Nanobody swaps against a bacterial nucleotidyltransferase domain-containing protein

The target is a bacterial nucleotidyltransferase domain-containing protein: MVRRKIGLEKILAQFITETKKRIPVQKIILFGSYAKGTPKKWSDIDIAVISPKFADMDDLERIRLLLDCAHRIKCEPPVDIETFGYTPEEYENAGYFEFLGVIKKTGKVIYEN

The starting nanobody, numbered sequentially along its chain, is: QVQLVESGGGLVQAGDSLRLSCAASGRTLSTGLRGWFRQALGKEREFVAVIRLDGGSTYYTDSVKGRFTISRDNAKNTVYLQMNSLKPEDTAVYYCARSNLRIDPRYFEAENIDYWGQGTQVTVSS

Backbone model:
């Protein structure tokens, strides 16, 4: 039971390192069940990445980049990482009840430039 | 941009103490990790000590535990490394480093450092 918590911060550090190799990173936010401390066996690690570089990318390009970063992570046992990319403008302008607005209110900032 | 400037290095004898300082300038946050690496001639840069700016938890490499103390003065944006009972093996260039990560200090590793200082030489003669 103590078990998946031990690996979480290592996974996050690896993901951040891989992402920084590709794009400038302004902020990374952990949200969902792992941020609340209530993950279940099948829970994804939910991560939002804020980068000005995403202004040059459509949604599919953002997803492909972040999935490639997540794919390069070494973890045992394997865990699913769900990633979402936003620009700083999208982050700052997020409505209170929008998905990103909920991330802003409830997530844990784990990296901030 | 953050710039890190080390000071306090020098030549001392075994058993002496030195205090290194690392001042940060530019856009500085009261969070993240600040610490020290060192590089001896012909060796790779190795971790020495780190402090988490919010909360002040610390972590040290085994060879310096009990002899070195890292501390911070957030008002001055400065981190210190008090180095007591110095040994010739501590001879190295000491680099201040900052990571923007807000995680356990044990994950303060060279590959996730966002800013490096230029280094200050510490030489300990026998």

All structures and outcomes here are computed predictions, and none has been tested by experiment.

The first mutant carries I103R and D114L in the binder's CDR3, and predicted affinity falls sharply. In the starting design, Ile103 rests against target Glu9, while Asp114 forms a salt bridge with target Lys20 and a hydrogen bond with target Tyr111. Leucine can form neither bond, and arginine is long and charged where isoleucine is compact. The mutant cannot be placed reliably, and either swap could be responsible.

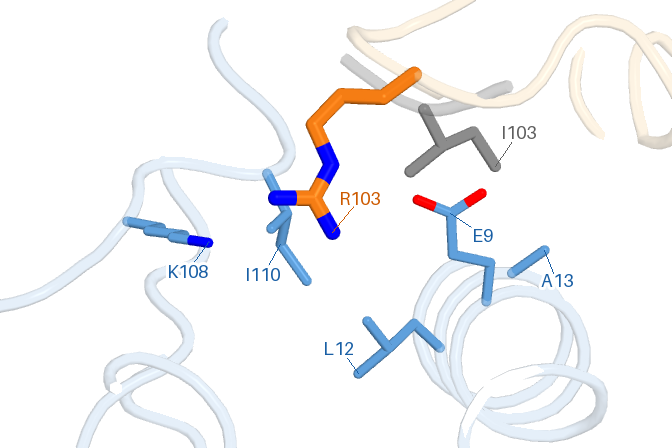
I103R, laid onto the earlier design's pose near target Glu9, Leu12, Ala13 and Ile110, with the old side chain gray, the new one orange and target residues blue. In every panel, a dashed line is a polar contact in that particular model; the text goes by what most predictions agree on, which may be fewer bonds.

Combining L29I in CDR1 with N100Q, R102Y and Y115W in CDR3 is predicted to destabilize the complex severely. The original residues line the target's last strand and terminal Asn113, with binder Asn100 and Arg102 pairing backbone to backbone with target Glu112 and Ile110. Larger or differently shaped side chains may disturb this pairing, but no dependable structure emerges to show how.

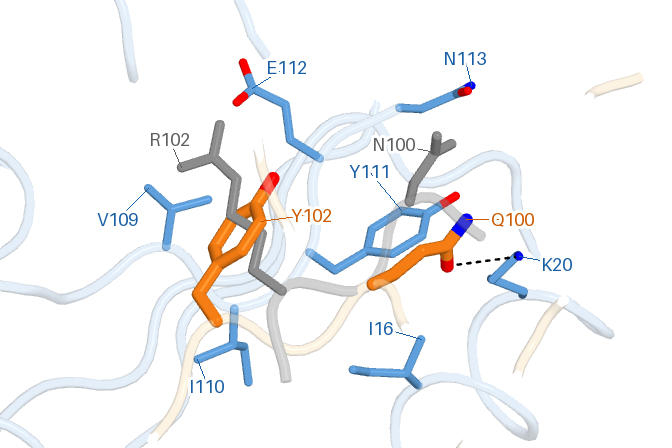
N100Q and R102Y beside target Val109 through Asn113.

With R102N and N112Y, both in CDR3, predicted affinity rises. Binder Asn102 gives up arginine's salt bridge to target Glu112 but keeps the backbone pairing and adds a hydrogen bond to the backbone of target Val109. Binder Tyr112 lies against Ala13 on the target helix, which the asparagine only grazed, and binder Thr31 now hydrogen-bonds to target Glu112. The salt bridge appears dispensable. Both swaps enter the working design.

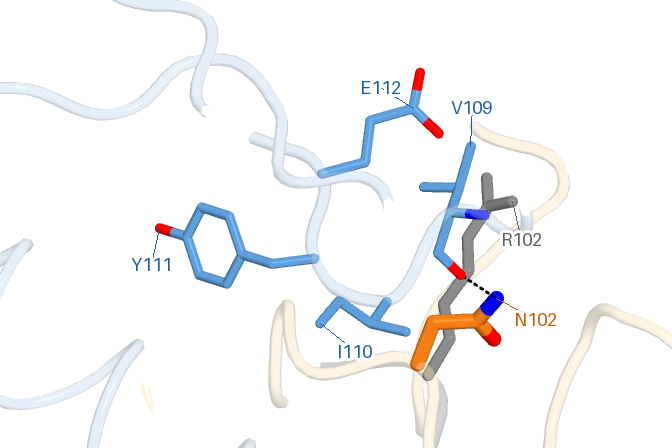
R102N beside target Val109, Ile110 and Glu112.

A mutant with I103L, Y107V, Y112F and D114R is predicted to destabilize the complex. Binder Leu103 reaches more of the target than isoleucine did, and Phe112 stays against target Ala13. However, binder Val107 loses touch with target Lys10, and Arg114 replaces the salt bridge to target Lys20 with a pair of positive charges. That repulsion is a plausible cost, though it is not tested alone.

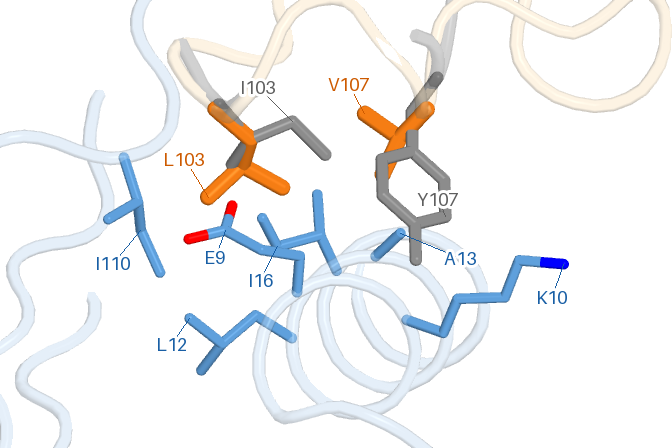
I103L and Y107V near target Glu9, Lys10, Leu12, Ala13 and Ile110.

Predicted affinity drops steeply for D54S with Y112E, which yields no trustworthy pose. Binder Asp54, in CDR2, has no regular contact with the target, so suspicion falls on the other swap, which puts a carboxylate where a ring covered the methyl group of target Ala13.

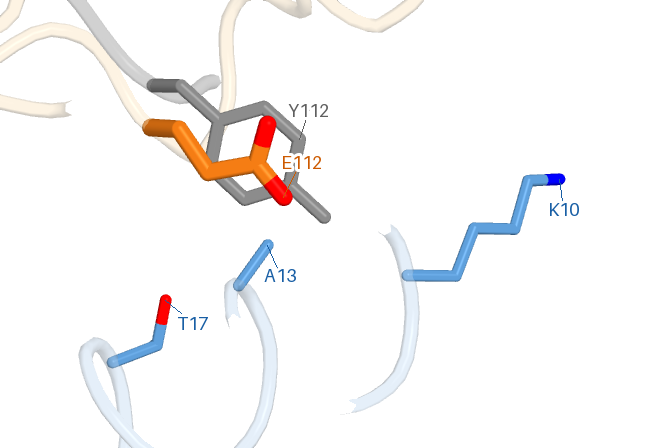
Y112E near target Lys10, Ala13 and Thr17.

N102G alone is predicted to destabilize the complex greatly, leaving the binder's position uncertain. Asn102 had held target Val109 and Ile110 through hydrogen bonds and close packing. Glycine removes the side chain and probably loosens a stretch of backbone that needs to stay aligned with the target strand.

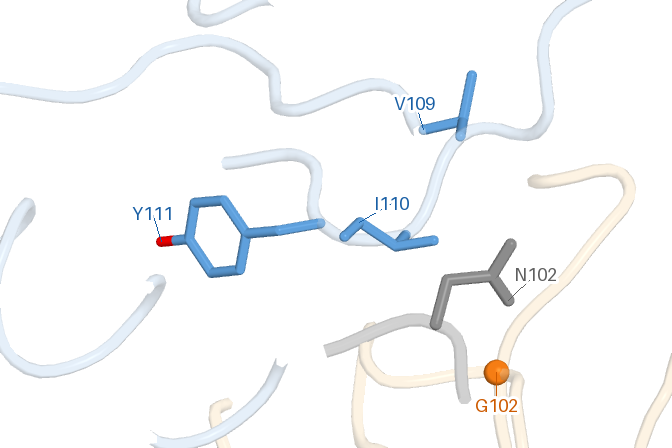
N102G beside target Val109, Ile110 and Tyr111.

N102L lowers predicted affinity. Leucine keeps the backbone pairing and sits against target Val109 and Ile110, but loses the hydrogen bond to the Val109 backbone. Binder Thr31 also lets go of target Glu112. Since leucine is close to asparagine in size, the polar amide seems to be what suits this exposed strand edge.

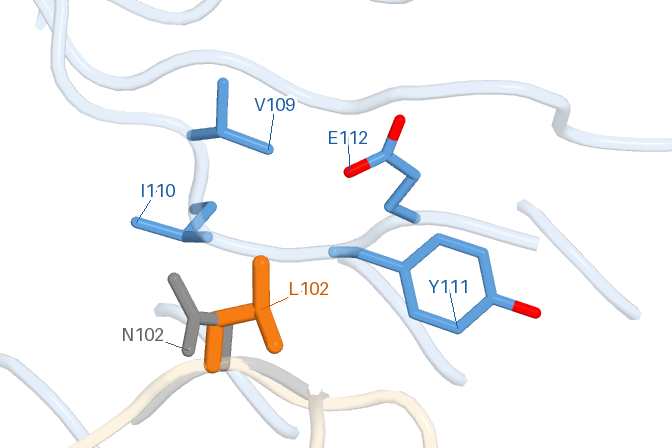
N102L beside target Val109 through Glu112.

The CDR3 pair L101I and I103L is predicted to stabilize the complex. Binder Ile101 meets target Ile16 just as leucine did. Binder Leu103 settles among target Glu9, Leu12, Ala13 and Ile110, where isoleucine made only glancing contact. Filling this largely nonpolar space between helix and strand may outweigh the loss of binder Asn100's hydrogen bond to target Tyr111. The working design takes both swaps.

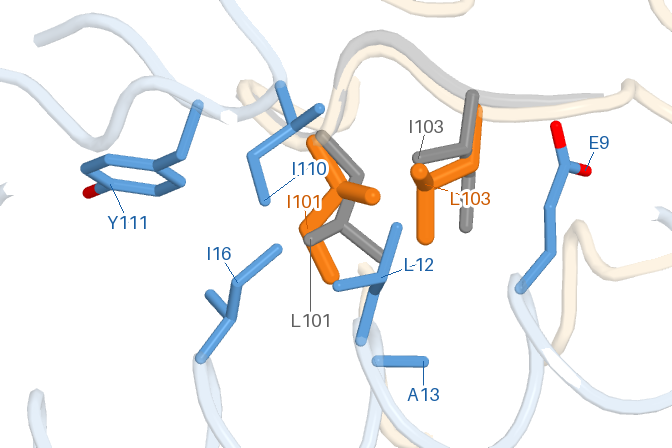
L101I and I103L near target Glu9, Leu12, Ala13, Ile16 and Ile110.

T31D, in CDR1, brings a large fall in predicted affinity. Threonine hydrogen-bonds to target Glu112, whereas aspartate would present one carboxylate to another. Repulsion is a reasonable guess, although the mutant's structure is too uncertain to show it.

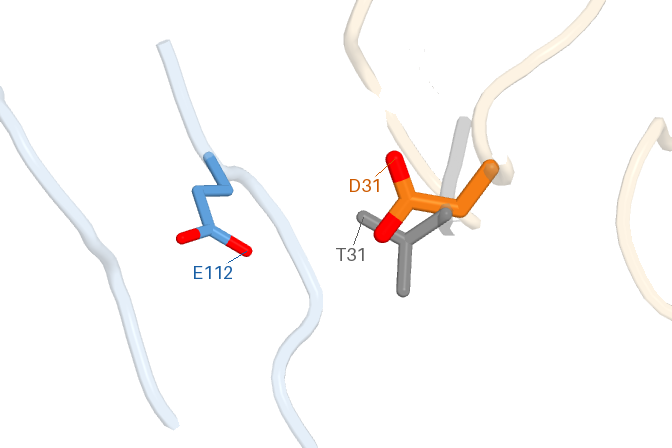
T31D opposite target Glu112.

T31K is also predicted to destabilize the complex heavily. Despite its complementary charge, the lysine forms no salt bridge with target Glu112 and lies against target Val109 instead. Binder Leu29 loses its contact with that glutamate too. Together, the two mutants suggest that this position suits a short, neutral hydrogen-bond donor.

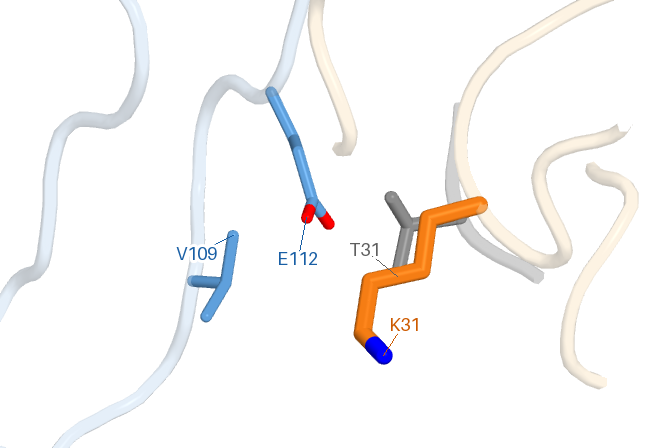
T31K near target Val109 and Glu112.

For R27Y in CDR1 with N102S, D114E and Y115K in CDR3, predicted affinity falls a long way. Binder Tyr27 still hydrogen-bonds to target Asn113, and Glu114 keeps the salt bridge to target Lys20. Binder Ser102 retains the backbone pairing but misses the bond to target Val109, while Lys115 loses tyrosine's faint contact with target Asn113. These modest changes do not fully explain so large a drop.

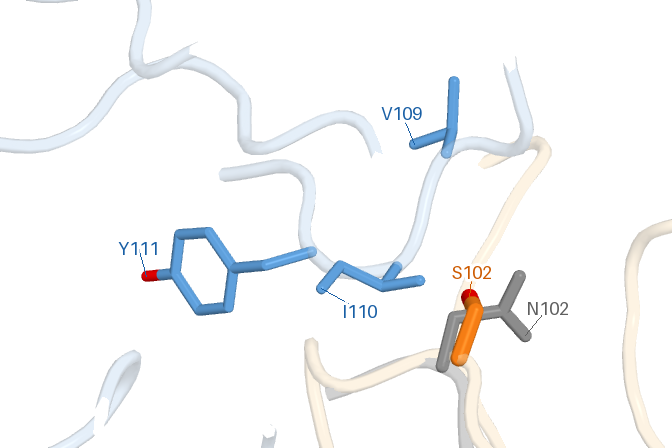
N102S beside target Val109, Ile110 and Tyr111.

Y107F, in CDR3, raises predicted affinity. The tyrosine hydrogen-bonded to the backbone of target Ile6 and leaned on target Glu9. Phenylalanine gives up that bond and lies more broadly along the helix, across target Glu9, Lys10 and Ala13. The better seating of the ring may account for the gain, and Phe107 joins the working design.

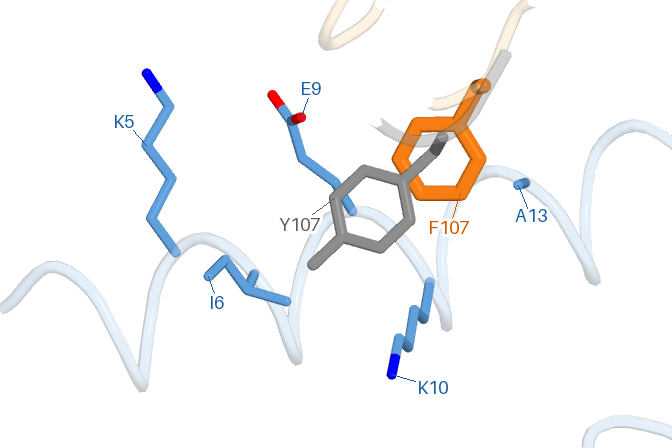
Y107F near target Ile6, Glu9, Lys10 and Ala13.

Reversing an earlier swap with L103I is predicted to destabilize the complex. Isoleucine only brushes target Glu9 and loses target Leu12, Ala13 and Ile110, while binder Phe107 slips off Ala13. This isolates leucine's value at position 103. Its branch lies farther from the backbone, which probably lets it reach into the space between helix and strand.

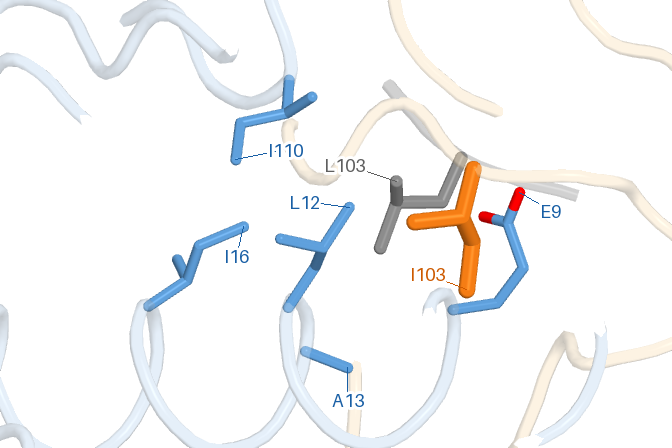
L103I near target Glu9, Leu12, Ala13 and Ile110.

Predicted affinity plunges when L29G, N102Y, L103R and Y112W are made together. The swaps remove binder Leu29's contact with target Glu112, add bulk at binder positions 102 and 112, and put a charge in leucine's nonpolar niche. No credible pose results, as with the earlier Arg103 mutant, but neither case isolates the arginine.

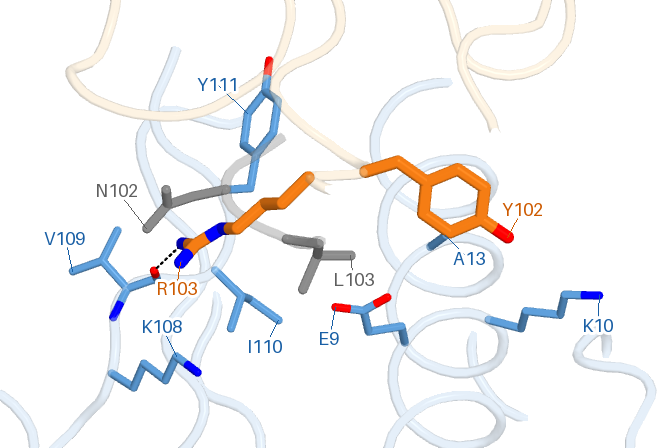
N102Y and L103R near target Glu9, Ala13, Val109 and Ile110.

The combination of R34M in CDR1 with R106S, F107Y and A110E in CDR3 is predicted to stabilize the complex. The restored binder Tyr107 now hydrogen-bonds to the backbone of target Glu9 and Lys10 while staying against Ala13. Binder Arg27 and Arg98 gain hydrogen bonds to the backbone of target Glu112. Binder Met34, Ser106 and Glu110 make no lasting target contact, so they may act through loop shape or overall charge. No single swap can be credited, and all four pass into the working design.

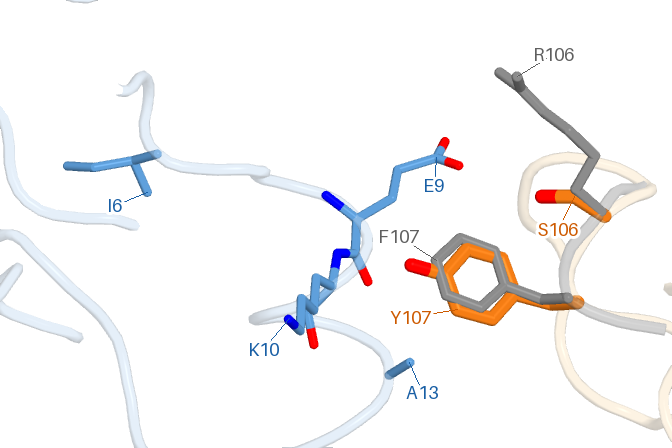
F107Y and R106S near target Ile6, Glu9, Lys10 and Ala13.

N100T, in CDR3, sharply reduces predicted affinity. Threonine preserves the backbone pairing with target Glu112 and the nearby packing, but loses asparagine's hydrogen bonds to target Tyr111 and Asn113. Binder Arg27 also loses part of its hold on the target's terminus. The amide's reach and bonding pattern appear to matter here.

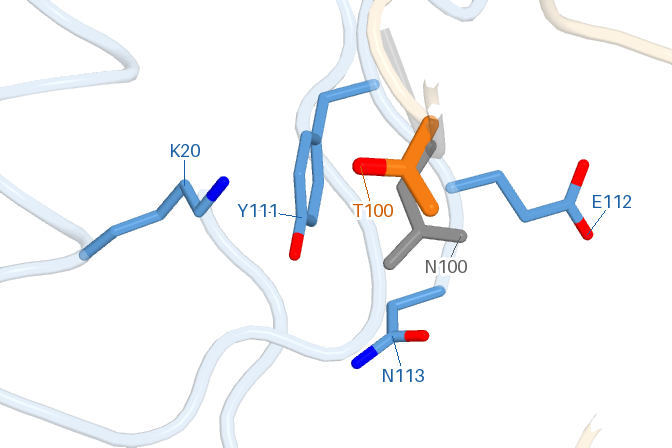
N100T beside target Tyr111, Glu112 and Asn113.

N100Y with Y112D is predicted to destabilize the complex by a wide margin. Binder Tyr100 keeps the backbone pairing but lacks the amide's hydrogen bonds, and binder Arg27 and Arg98 release the backbone of target Glu112. Binder Asp112 leaves target Ala13 and scarcely reaches Thr17. Both swaps could contribute.

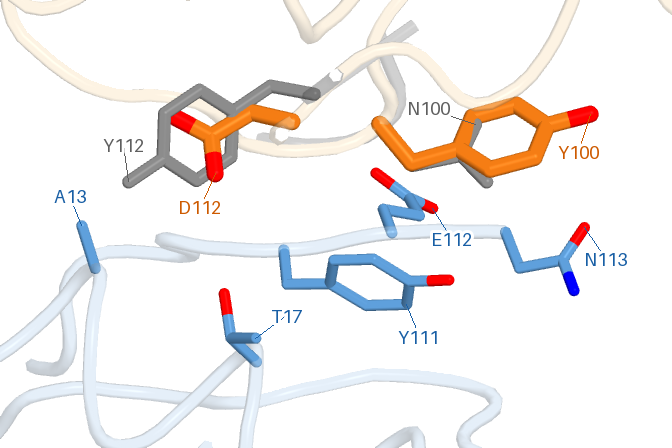
N100Y and Y112D near target Ala13, Thr17, Tyr111 and Asn113.

With N102Y and Y112L, predicted affinity falls. Binder Tyr102 keeps the backbone pairing and hydrogen-bonds to target Glu112, but drops the bond to target Val109. Binder Leu112 trades target Ala13 for Ile16 and Thr17. Meanwhile, binder Arg27, Thr31 and Arg98 all lose their hydrogen bonds to target Glu112, so the new contacts may come at the expense of better ones.

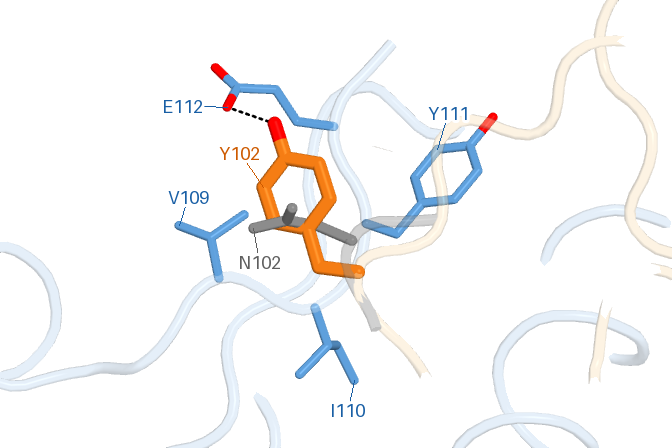
N102Y beside target Val109 through Glu112.

Pairing N100M with Y112L is predicted to destabilize the complex markedly. Binder Leu112 again lies against target Ile16 and Thr17. Binder Met100 fills asparagine's place without its hydrogen bonds to target Tyr111 and Asn113, and binder Thr31 and Arg98 lose their bonds to target Glu112. As with threonine and tyrosine at position 100, packing seems a poor substitute for the amide.

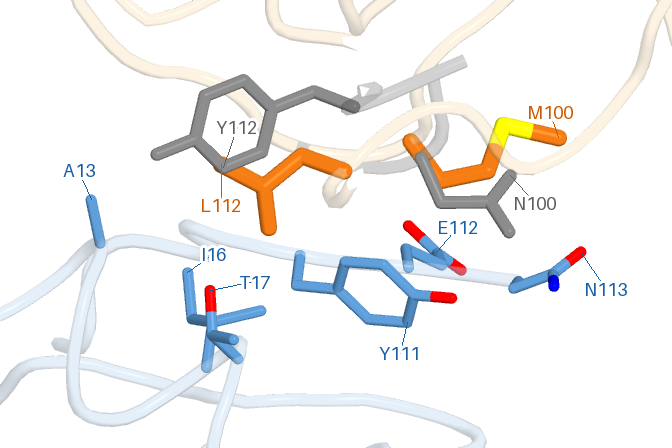
N100M and Y112L near target Ile16, Thr17, Tyr111 and Asn113.

The best design overall is the working design, which differs from the start by R34M, L101I, R102N, I103L, R106S, A110E and N112Y. Its interface is modelled with confidence, and its predicted affinity is far higher than the starting nanobody's. Its sequence is: QVQLVESGGGLVQAGDSLRLSCAASGRTLSTGLMGWFRQALGKEREFVAVIRLDGGSTYYTDSVKGRFTISRDNAKNTVYLQMNSLKPEDTAVYYCARSNINLDPSYFEEEYIDYWGQGTQVTVSS

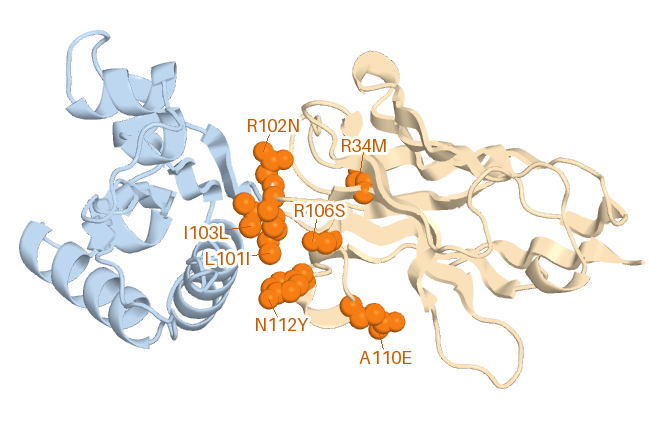
The whole final complex, with the target pale blue, the binder pale orange and side chains that differ from the start as orange spheres.

The predictions favor a binder whose CDR3 pairs with the target's last strand while covering the neighboring helix. Along the strand, they favor asparagine at binder positions 100 and 102, with backbones bonded to target Glu112 and Ile110 and amides available to target Tyr111, Asn113 and the Val109 backbone. A small, neutral Thr31 suits target Glu112, and binder Arg27 and Arg98 reinforce this end of the interface.

Toward the helix, the predictions favor leucine at binder position 103, an aliphatic residue at 101 against target Ile16, aromatic rings at 107 and 112 against target Ala13, and aspartate at 114 facing target Lys20. Whether tyrosine or phenylalanine serves better at 107 appears to depend on the surrounding residues.

The clearest swaps to avoid in the binder are threonine at 100, glycine or leucine at 102, isoleucine at 103, and aspartate or lysine at 31, each of which lowers predicted affinity alone. Arginine at 103, an acid at 112 and loss of the acid at 114 also look unfavorable, though they appear only alongside other swaps.